Client: The target is a DUF1905 domain-containing protein from Propionibacteriales: MEDFSFTAELWQWEAQTTSSWFFVSLPADLADDLRMEAGPPRGFGSIRVEVVIGSSVWKTSVFPSDGTFVLPVKKPVRVKEGIDPGDTVEVSVRPIDD

The starting antibody Fv, numbered sequentially along each chain, is: VH: EVQLQQSGPELVQPGASVKISCKTSGYDFAGYSVHWVKQSHGKSLEWIGGIDIPVDYISYKQSFKDKATLTVDKSSSTAYMELNSLTSEDSAVYYCATELLDYWGQGTLVTVSA VL: DILLTQSPAILSVSPGERVSFSCRASQSVNRLLHWFQQRINGSPRLLIEYATNLVSGIPSRFSGSGSGTDFTLTINSVESEDIADYYCQQNFDLPNTFGSGTKLEIK

Co-folded model of the target and the binder:
């Protein structure tokens, strides 16, 4: 499967309390390419991916949002890579079969 | 033999809360998402939200963000939905369903008394 | 939110007739549109996934067509067991949404 690389800003979605989600958004044209490569998405419309940010490699999903996908970036990754909201991040995603 | 068995019907007073259970079997519960759908009598199906269990990602339709709380218990392969501050508008059948909406529970009737 | 508009609200046909259900999306959902059947007192049943793919176990008289914004479910020869409500649903973007449904009646 093809790797899809992009740069994106890490942003924080403000939940109501201290619980927050942190995302990067895929560029819309990359989202279209990802849909074509991955085949039919699942019930959330999500696509399973392997992600690379810096030295971090992990499996997760990207989820539909506002005509593209968002990729959640969990705290262990953010701490390891030293990234915070507002930072520009180089991201590589590859659709995977589970 | 994928099965989703929901808890039984609820008759409740306005202002109360209910917690509906959805016990799953026959598939790898922790590997997929689970979804909840509302159907009022004589009305269409309305997606409430879901949990993508592998990523622990929760999404709600905006109108349900303050009404519903979705949780899972991986050890028992059971999903839960709690509805709070019930009104007559919440009287409906509530379904749980698997990731592709291809397997559904039998539905749980919630009736909020006038 | 992506609005799915189903028409007509009610279809009334005789056994053996061909019937088509329409679903229109307020924006393109590519092929991420799915069709469900719900008989009285039953849970929804997935019939067609990804606009055109017949689900295993569903009778071959059911078919789906379309992509983008305009979608059709067809029953090529209606049987009495097909009396039900029919819904389209999209999972292209969140929140997932359903159409308002079309009721199939047999004369």
């Amino acid at each position: 499967m093809e790797d899809f690389s992009f740069t994106a800003e890490l942003w924080q979605w403000e939940a109501q309390t201290t619980s927050s989600w942190f995302f990067v958004s895929l560029p819309a044209d990359l989202a279209d390419d990802l849909r074509m490569e991955a085949g039919p998405p699942r019930g959330f419309g999500s696509i399973r991916v392997e992600v690379v940010i810096g030295s971090s490699v992990w499996k997760t999903s990207v989820f539909p949002s506002d005509g593209t996908f968002v990729l959640p970036v969990k705290k262990p990754v953010r701490v390891k890579e030293g990234i915070d909201p507002g930072d520009t991040v180089e991201v590589s995603v590859r659709p995977i079969d589970d | 033999e994928v099965q989703l068995q929901q808890s039984g019907p609820e008759l409740v007073q306005p202002g109360a809360s209910v917690k509906i259970s959805c016990k799953t079997s026959g598939y790898d519960f922790a590997g997929y998402s689970v979804h909840w759908v509302k159907q009022s009598h004589g009305k269409s199906l309305e997606w409430i939200g879901g949990i993508d269990i592998p990523v622990d990602y929760i999404s709600y339709k905006q109108s349900f963000k303050d009404k519903a709380t979705l949780t899972v218990d991986k050890s028992s392969s059971t999903a839960y939905m709690e509805l709070n501050s019930l009104t007559s508008e919440d009287s409906a059948v509530y379904y749980c369903a698997t990731e592709l909406l291809d397997y559904w529970g039998q539905g749980t009737l919630v009736t909020v008394s006038a | 939110d992506i609005l799915l508009t189903q028409s007509p609200a009610i279809l009334s046909v005789s056994p053996g007739e061909r019937v088509s259900f329409s679903c229109r999306a307020s924006q393109s959902v590519n092929r991420l549109l799915h069709w469900f059947q719900q008989r009285i007192n039953g849970s929804p049943r997935l019939l067609i996934e990804y606009a055109t793919n017949l689900v295993s176990g569903i009778p071959s008289r059911f078919s789906g067509s379309g992509s983008g914004t305009d979608f059709t479910l067809t029953i090529n020869s209606v049987e009495s067991e097909d009396i039900a409500d029919y819904y389209c649903q999209q999972n292209f973007d969140l929140p997932n949404t359903f159409g308002s449904g079309t009721k199939l009646e047999i004369k």

Consultant: Every structure and outcome here is a computed prediction, untested by experiment.

Client: Light-chain Leu32 in CDR-L1 packs against target Pro41. What's the binding outcome of L32Y?

Consultant: A predicted improvement, making this the current lead. Tyr32 keeps the Pro41 contact, and aromatic rings often stack well on proline. That may outweigh light-chain Asn91 losing touch with target Gly45 and its hydrogen bond to the Gly43 backbone.

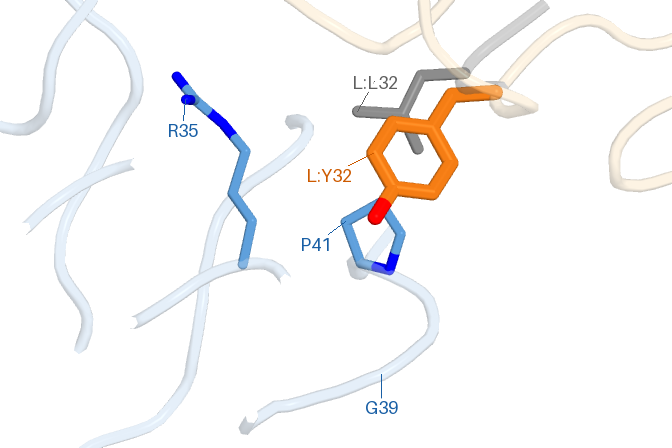
Light-chain L32Y, old side chain in gray and new in orange, with target Arg35, Gly39 and Pro41 in blue. In every panel, a dashed line is a polar contact in that particular model; a bond that most other predictions lack is treated as absent in the text.

Client: In CDR-L3, light-chain Phe92 rests on target Arg35, and Leu94 on Phe44 and Pro64. Does the F92L/L94Y variant weaken or strengthen the association?

Consultant: It weakens it in the prediction, and no reliable bound arrangement emerges. Losing the ring at 92 or adding bulk at 94 could be responsible; the pair doesn't separate them.

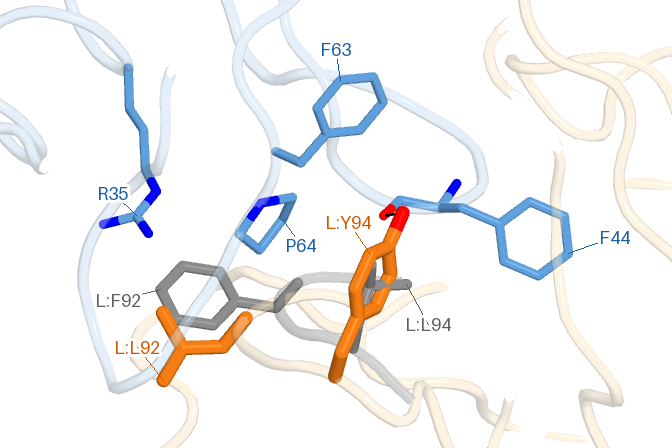
Light-chain F92L/L94Y with target Arg35, Phe44, Phe63 and Pro64.

Client: Heavy-chain Tyr57 in CDR-H2 touches target Trp21, Phe23, Phe44 and Phe63. Rate Y57P as a modification to binding.

Consultant: Very harmful, most likely. The binder can't be placed with confidence. Proline probably fails to fill this aromatic patch, and may also distort the loop.

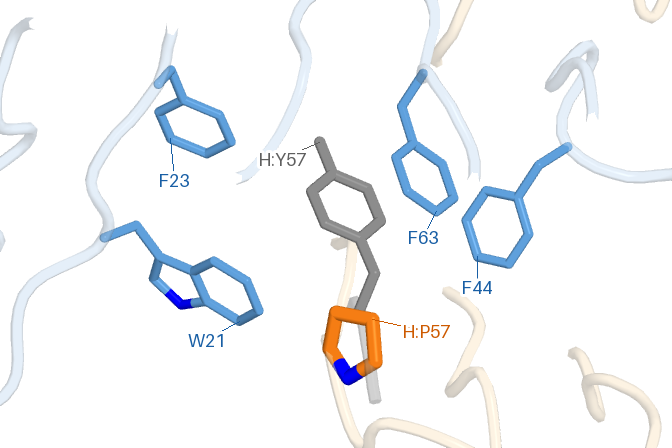
Heavy-chain Y57P laid onto the earlier pose, with target Trp21, Phe23, Phe44 and Phe63.

Client: Heavy-chain Asp52 in CDR-H2 lies against target Phe44 and Phe63, and light-chain Phe92 against Arg35. What comes of heavy-chain D52E with light-chain F92L?

Consultant: A large reduction in predicted binding, with no dependable pose. The longer glutamate may crowd the target's rings, but F92L prevents blaming it alone.

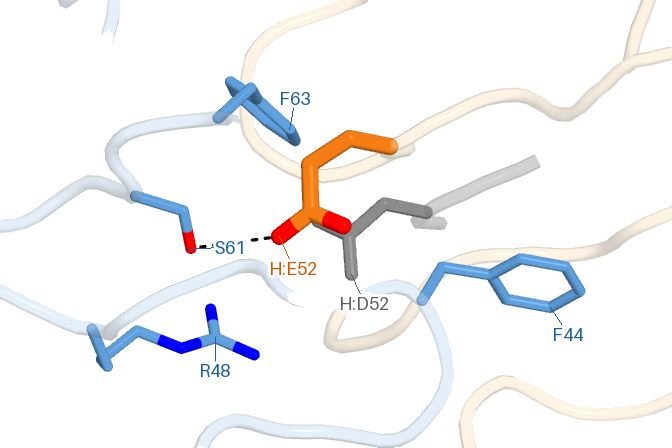
Heavy-chain D52E with target Phe44, Arg48, Ser61 and Phe63.

Client: Does light-chain F92Y alone, at that Arg35 contact, weaken or strengthen the association?

Consultant: It is predicted to do neither. Tyr92 still packs on target Arg35 and adds a hydrogen bond to it through backbone, with no evident benefit. The ring both residues share seems to do the work. The current lead keeps Phe92.

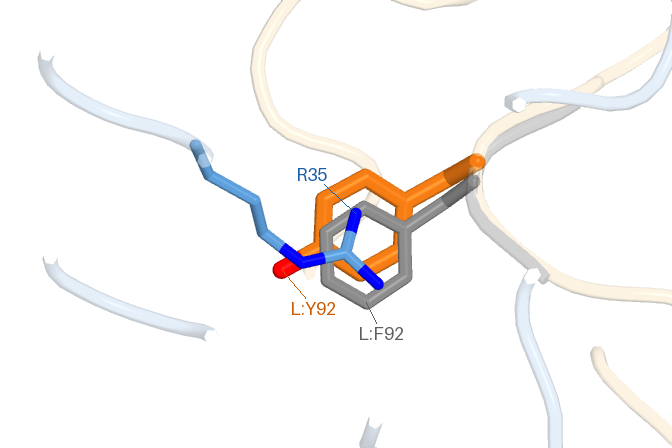
Light-chain F92Y with target Arg35.

Client: The backbone of heavy-chain Gly31 in CDR-H1 hydrogen-bonds to target Arg42, while light-chain Leu94 touches Phe44 and Pro64. Rate heavy-chain G31K with light-chain L94A.

Consultant: Beneficial, most likely, and both edits join the current lead. Lys31 preserves the backbone bond, Ala94 only grazes Pro64, and light-chain Asp93 gains a hydrogen bond to the target's Gly67 backbone. Alanine might let CDR-L3 settle closer, or lysine might suit this acidic target, but neither edit can take sole credit.

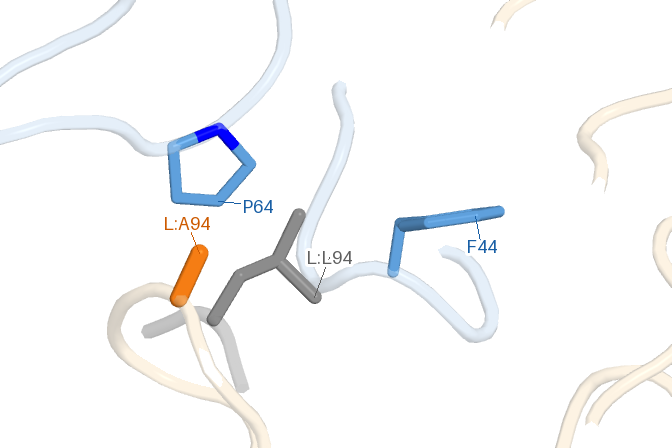
Light-chain L94A with target Phe44 and Pro64.

Client: Heavy-chain His35 in CDR-H1 packs on target Phe44. What's the binding outcome of H35E?

Consultant: A predicted reduction. Glu35 still meets Phe44, and light-chain Ala94 and Asn96 gain packing on target Pro64 and Phe44, respectively. However, heavy-chain Ser33 loses Phe44, and light-chain Asn91 loses its bond to the target's Arg42 backbone. A carboxylate is probably a poorer neighbor for phenylalanine than histidine's ring.

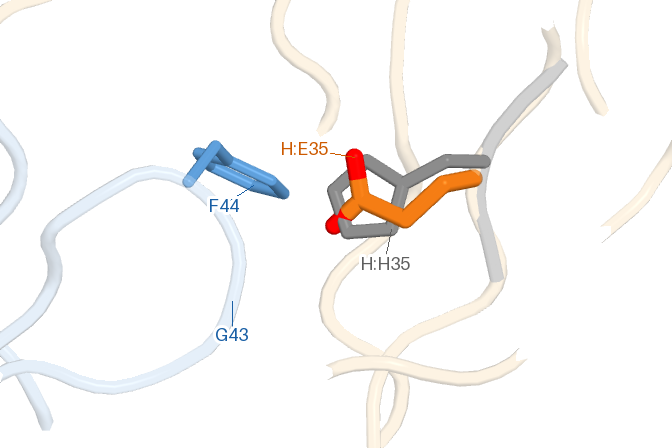
Heavy-chain H35E with target Gly43 and Phe44.

Client: Back at heavy-chain Tyr57 and its aromatic partners, does Y57I weaken or strengthen the association?

Consultant: It sharply weakens the modelled association. Ile57 touches target Trp21, Phe63 and Pro72 but misses Phe23 and Phe44, and heavy-chain Val55 loses its backbone bond to target Lys74. Hydrophobicity alone seems insufficient without tyrosine's reach and flat face.

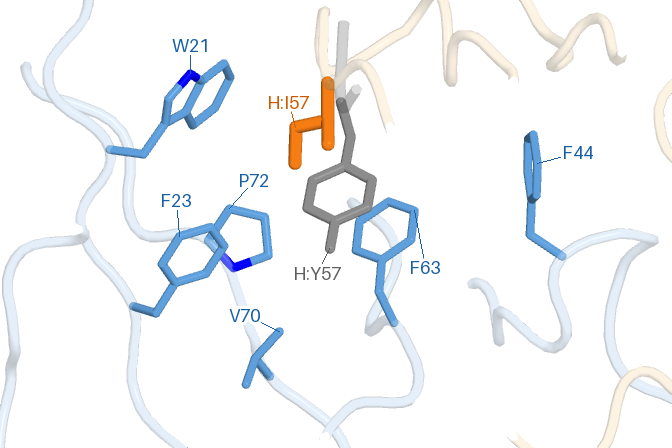
Heavy-chain Y57I with target Trp21, Phe23, Phe44, Phe63, Val70 and Pro72.

Client: Next door, heavy-chain Asp56 just brushes target Trp21 and Lys74. Rate D56L.

Consultant: Neutral, most likely, so it isn't carried forward. Leu56 only skims Trp21, and the bond from heavy-chain Val55 to Lys74 disappears. Position 56 appears peripheral, and that bond may matter little by itself.

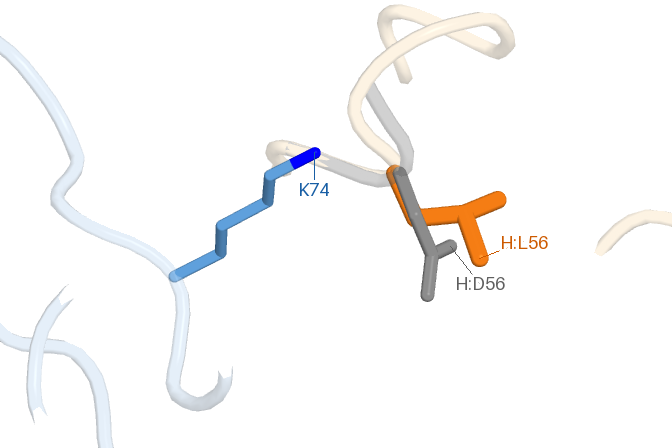
Heavy-chain D56L with target Lys74.

Client: What's the binding outcome of heavy-chain D52S, where the aspartate meets target Phe44 and Phe63?

Consultant: A reduction in computed binding. Ser52 touches both rings too, so the contacts don't explain it. Aspartate's size or charge may help hold CDR-H2 in shape.

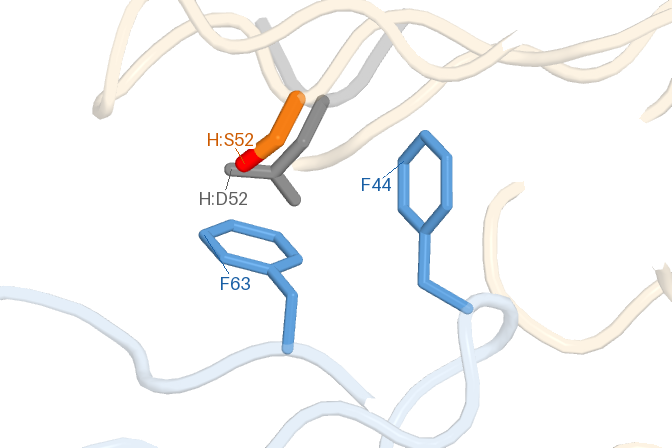
Heavy-chain D52S with target Phe44 and Phe63.

Client: Light-chain Asp93 in CDR-L3 hydrogen-bonds to the backbone of target Ser65 and Gly67. Does D93E weaken or strengthen the association?

Consultant: It is expected to weaken it. Glu93 loses those bonds and makes only glancing contact with Pro64 and Gly67. The charge is unchanged, so the extra methylene probably carries the carboxylate out of register with this target loop.

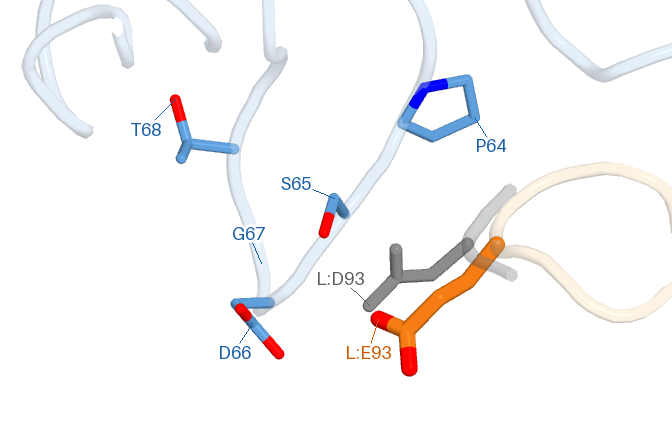
Light-chain D93E with target Pro64, Ser65, Asp66, Gly67 and Thr68.

Client: Rate heavy-chain Y57V, replacing the tyrosine that spans target Trp21, Phe23, Phe44 and Phe63.

Consultant: Very harmful, most likely. Val57 retains only Phe63, and the interface rearranges. Heavy-chain Ser33 loses target Phe44, and Val55 loses Phe63 and Lys74. Heavy-chain Lys65, Glu99 and Leu101 pick up target Trp13, Arg48 and Phe44, respectively, without compensating. Like proline and isoleucine, valine apparently cannot cover the aromatic patch.

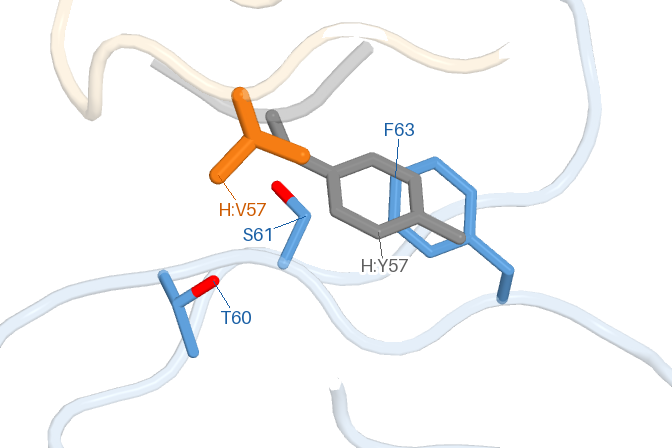
Heavy-chain Y57V, the old binder laid onto the new pose, with target Thr60, Ser61 and Phe63.

Client: Heavy-chain Ser33 in CDR-H1 also sits against target Phe44. What does S33T do to binding?

Consultant: The prediction is a reduction. Thr33 keeps that contact, but light-chain Asn91 loses its bond to the target's Arg42 backbone. The added methyl may nudge the loop carrying Phe44.

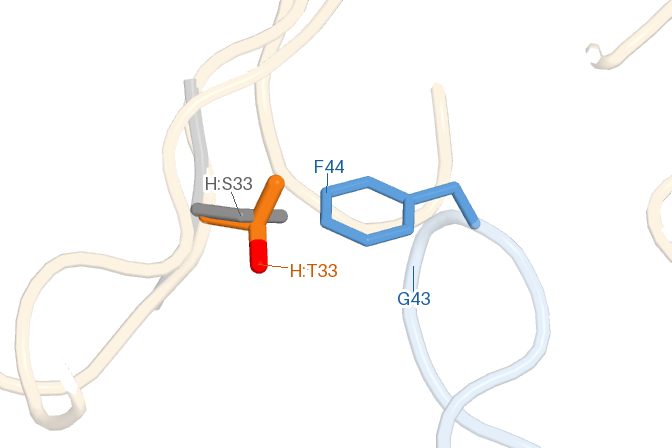
Heavy-chain S33T with target Gly43 and Phe44.

Client: Heavy-chain Glu99 in CDR-H3 packs on target Arg42 and Gly43 and forms a salt bridge with Arg42. Does E99D weaken or strengthen the association?

Consultant: It greatly strengthens the predicted association and enters the current lead. Asp99 gives up the salt bridge and hydrogen-bonds to the Gly43 backbone, while heavy-chain Leu100 gains packing on Gly43. The shorter acid plausibly lets the target loop nestle closer, which may be worth more than pairing with a flexible arginine.

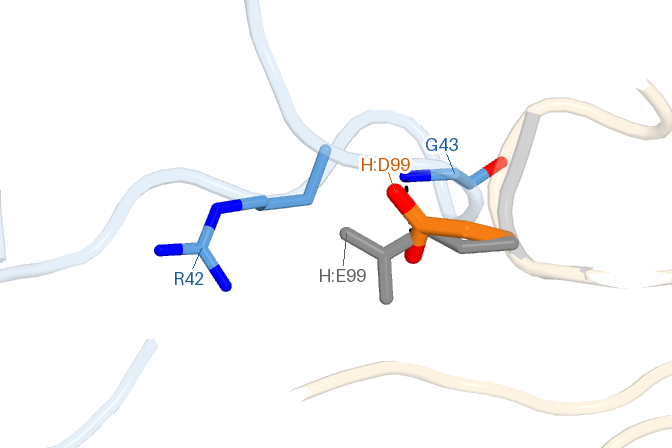
Heavy-chain E99D with target Arg42 and Gly43.

Client: Rate light-chain F92W, at the ring lying on target Arg35.

Consultant: Harmful, most likely. Trp92 still packs on Arg35, so the contacts offer no clear reason. Since phenylalanine and tyrosine fare alike, the larger indole may simply fit less well.

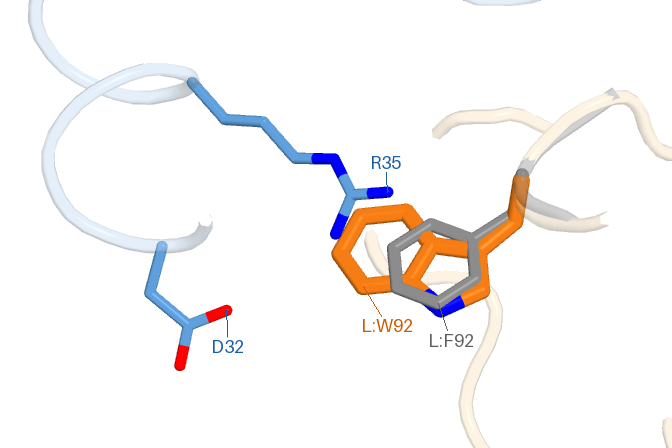
Light-chain F92W with target Asp32 and Arg35.

Client: Which design comes out best overall?

Consultant: The one combining heavy-chain G31K/E99D with light-chain L32Y/L94A. Its predicted binding is far better than the starting design's, and its interface is modelled with confidence: VH: EVQLQQSGPELVQPGASVKISCKTSGYDFAKYSVHWVKQSHGKSLEWIGGIDIPVDYISYKQSFKDKATLTVDKSSSTAYMELNSLTSEDSAVYYCATDLLDYWGQGTLVTVSA VL: DILLTQSPAILSVSPGERVSFSCRASQSVNRYLHWFQQRINGSPRLLIEYATNLVSGIPSRFSGSGSGTDFTLTINSVESEDIADYYCQQNFDAPNTFGSGTKLEIK

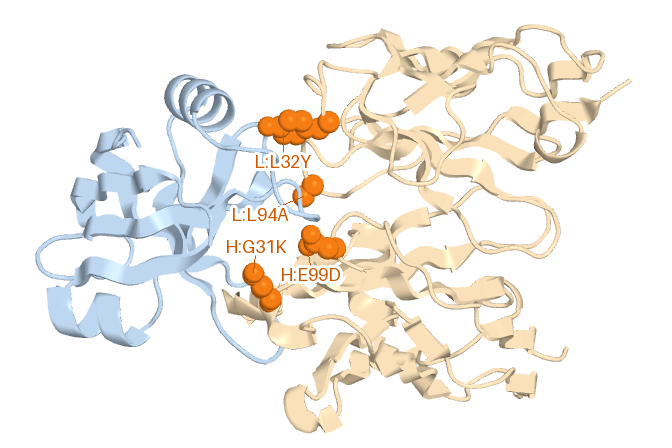
The final complex, target pale blue and binder pale orange, with side chains that differ from the start as orange spheres.

Client: So what does this target want from a binder?

Consultant: The predictions favor a close fit around the target's loop from Pro40 to Phe44 and the aromatic patch beside it. Heavy-chain Tyr57 looks the hardest to replace, spanning target Trp21, Phe23, Phe44 and Phe63. Heavy-chain Ser33, His35, Trp47, Asp52 and Ser59 also surround Phe44, with small serine preferred at 33, histidine at 35 and aspartate at 52.

They also favor short acids that bond to the target's backbone: heavy-chain Asp99 at Gly43, and light-chain Asp93 at Ser65, Asp66 and Gly67. Light-chain aromatics cover the flank, with Tyr32 on target Arg35 and Pro41, Tyr50 on Pro40 and Pro41, and phenylalanine or tyrosine at 92 on Arg35. Heavy-chain Lys31, which ends up bonded to target Arg42 and the Asp98 backbone, and light-chain Ala94 are supported only as a pair.

The predictions argue against proline or branched aliphatic residues at heavy-chain 57, an acid at heavy-chain 35, extra bulk at heavy-chain 33 or light-chain 92, and glutamate where aspartate already reaches the target's backbone.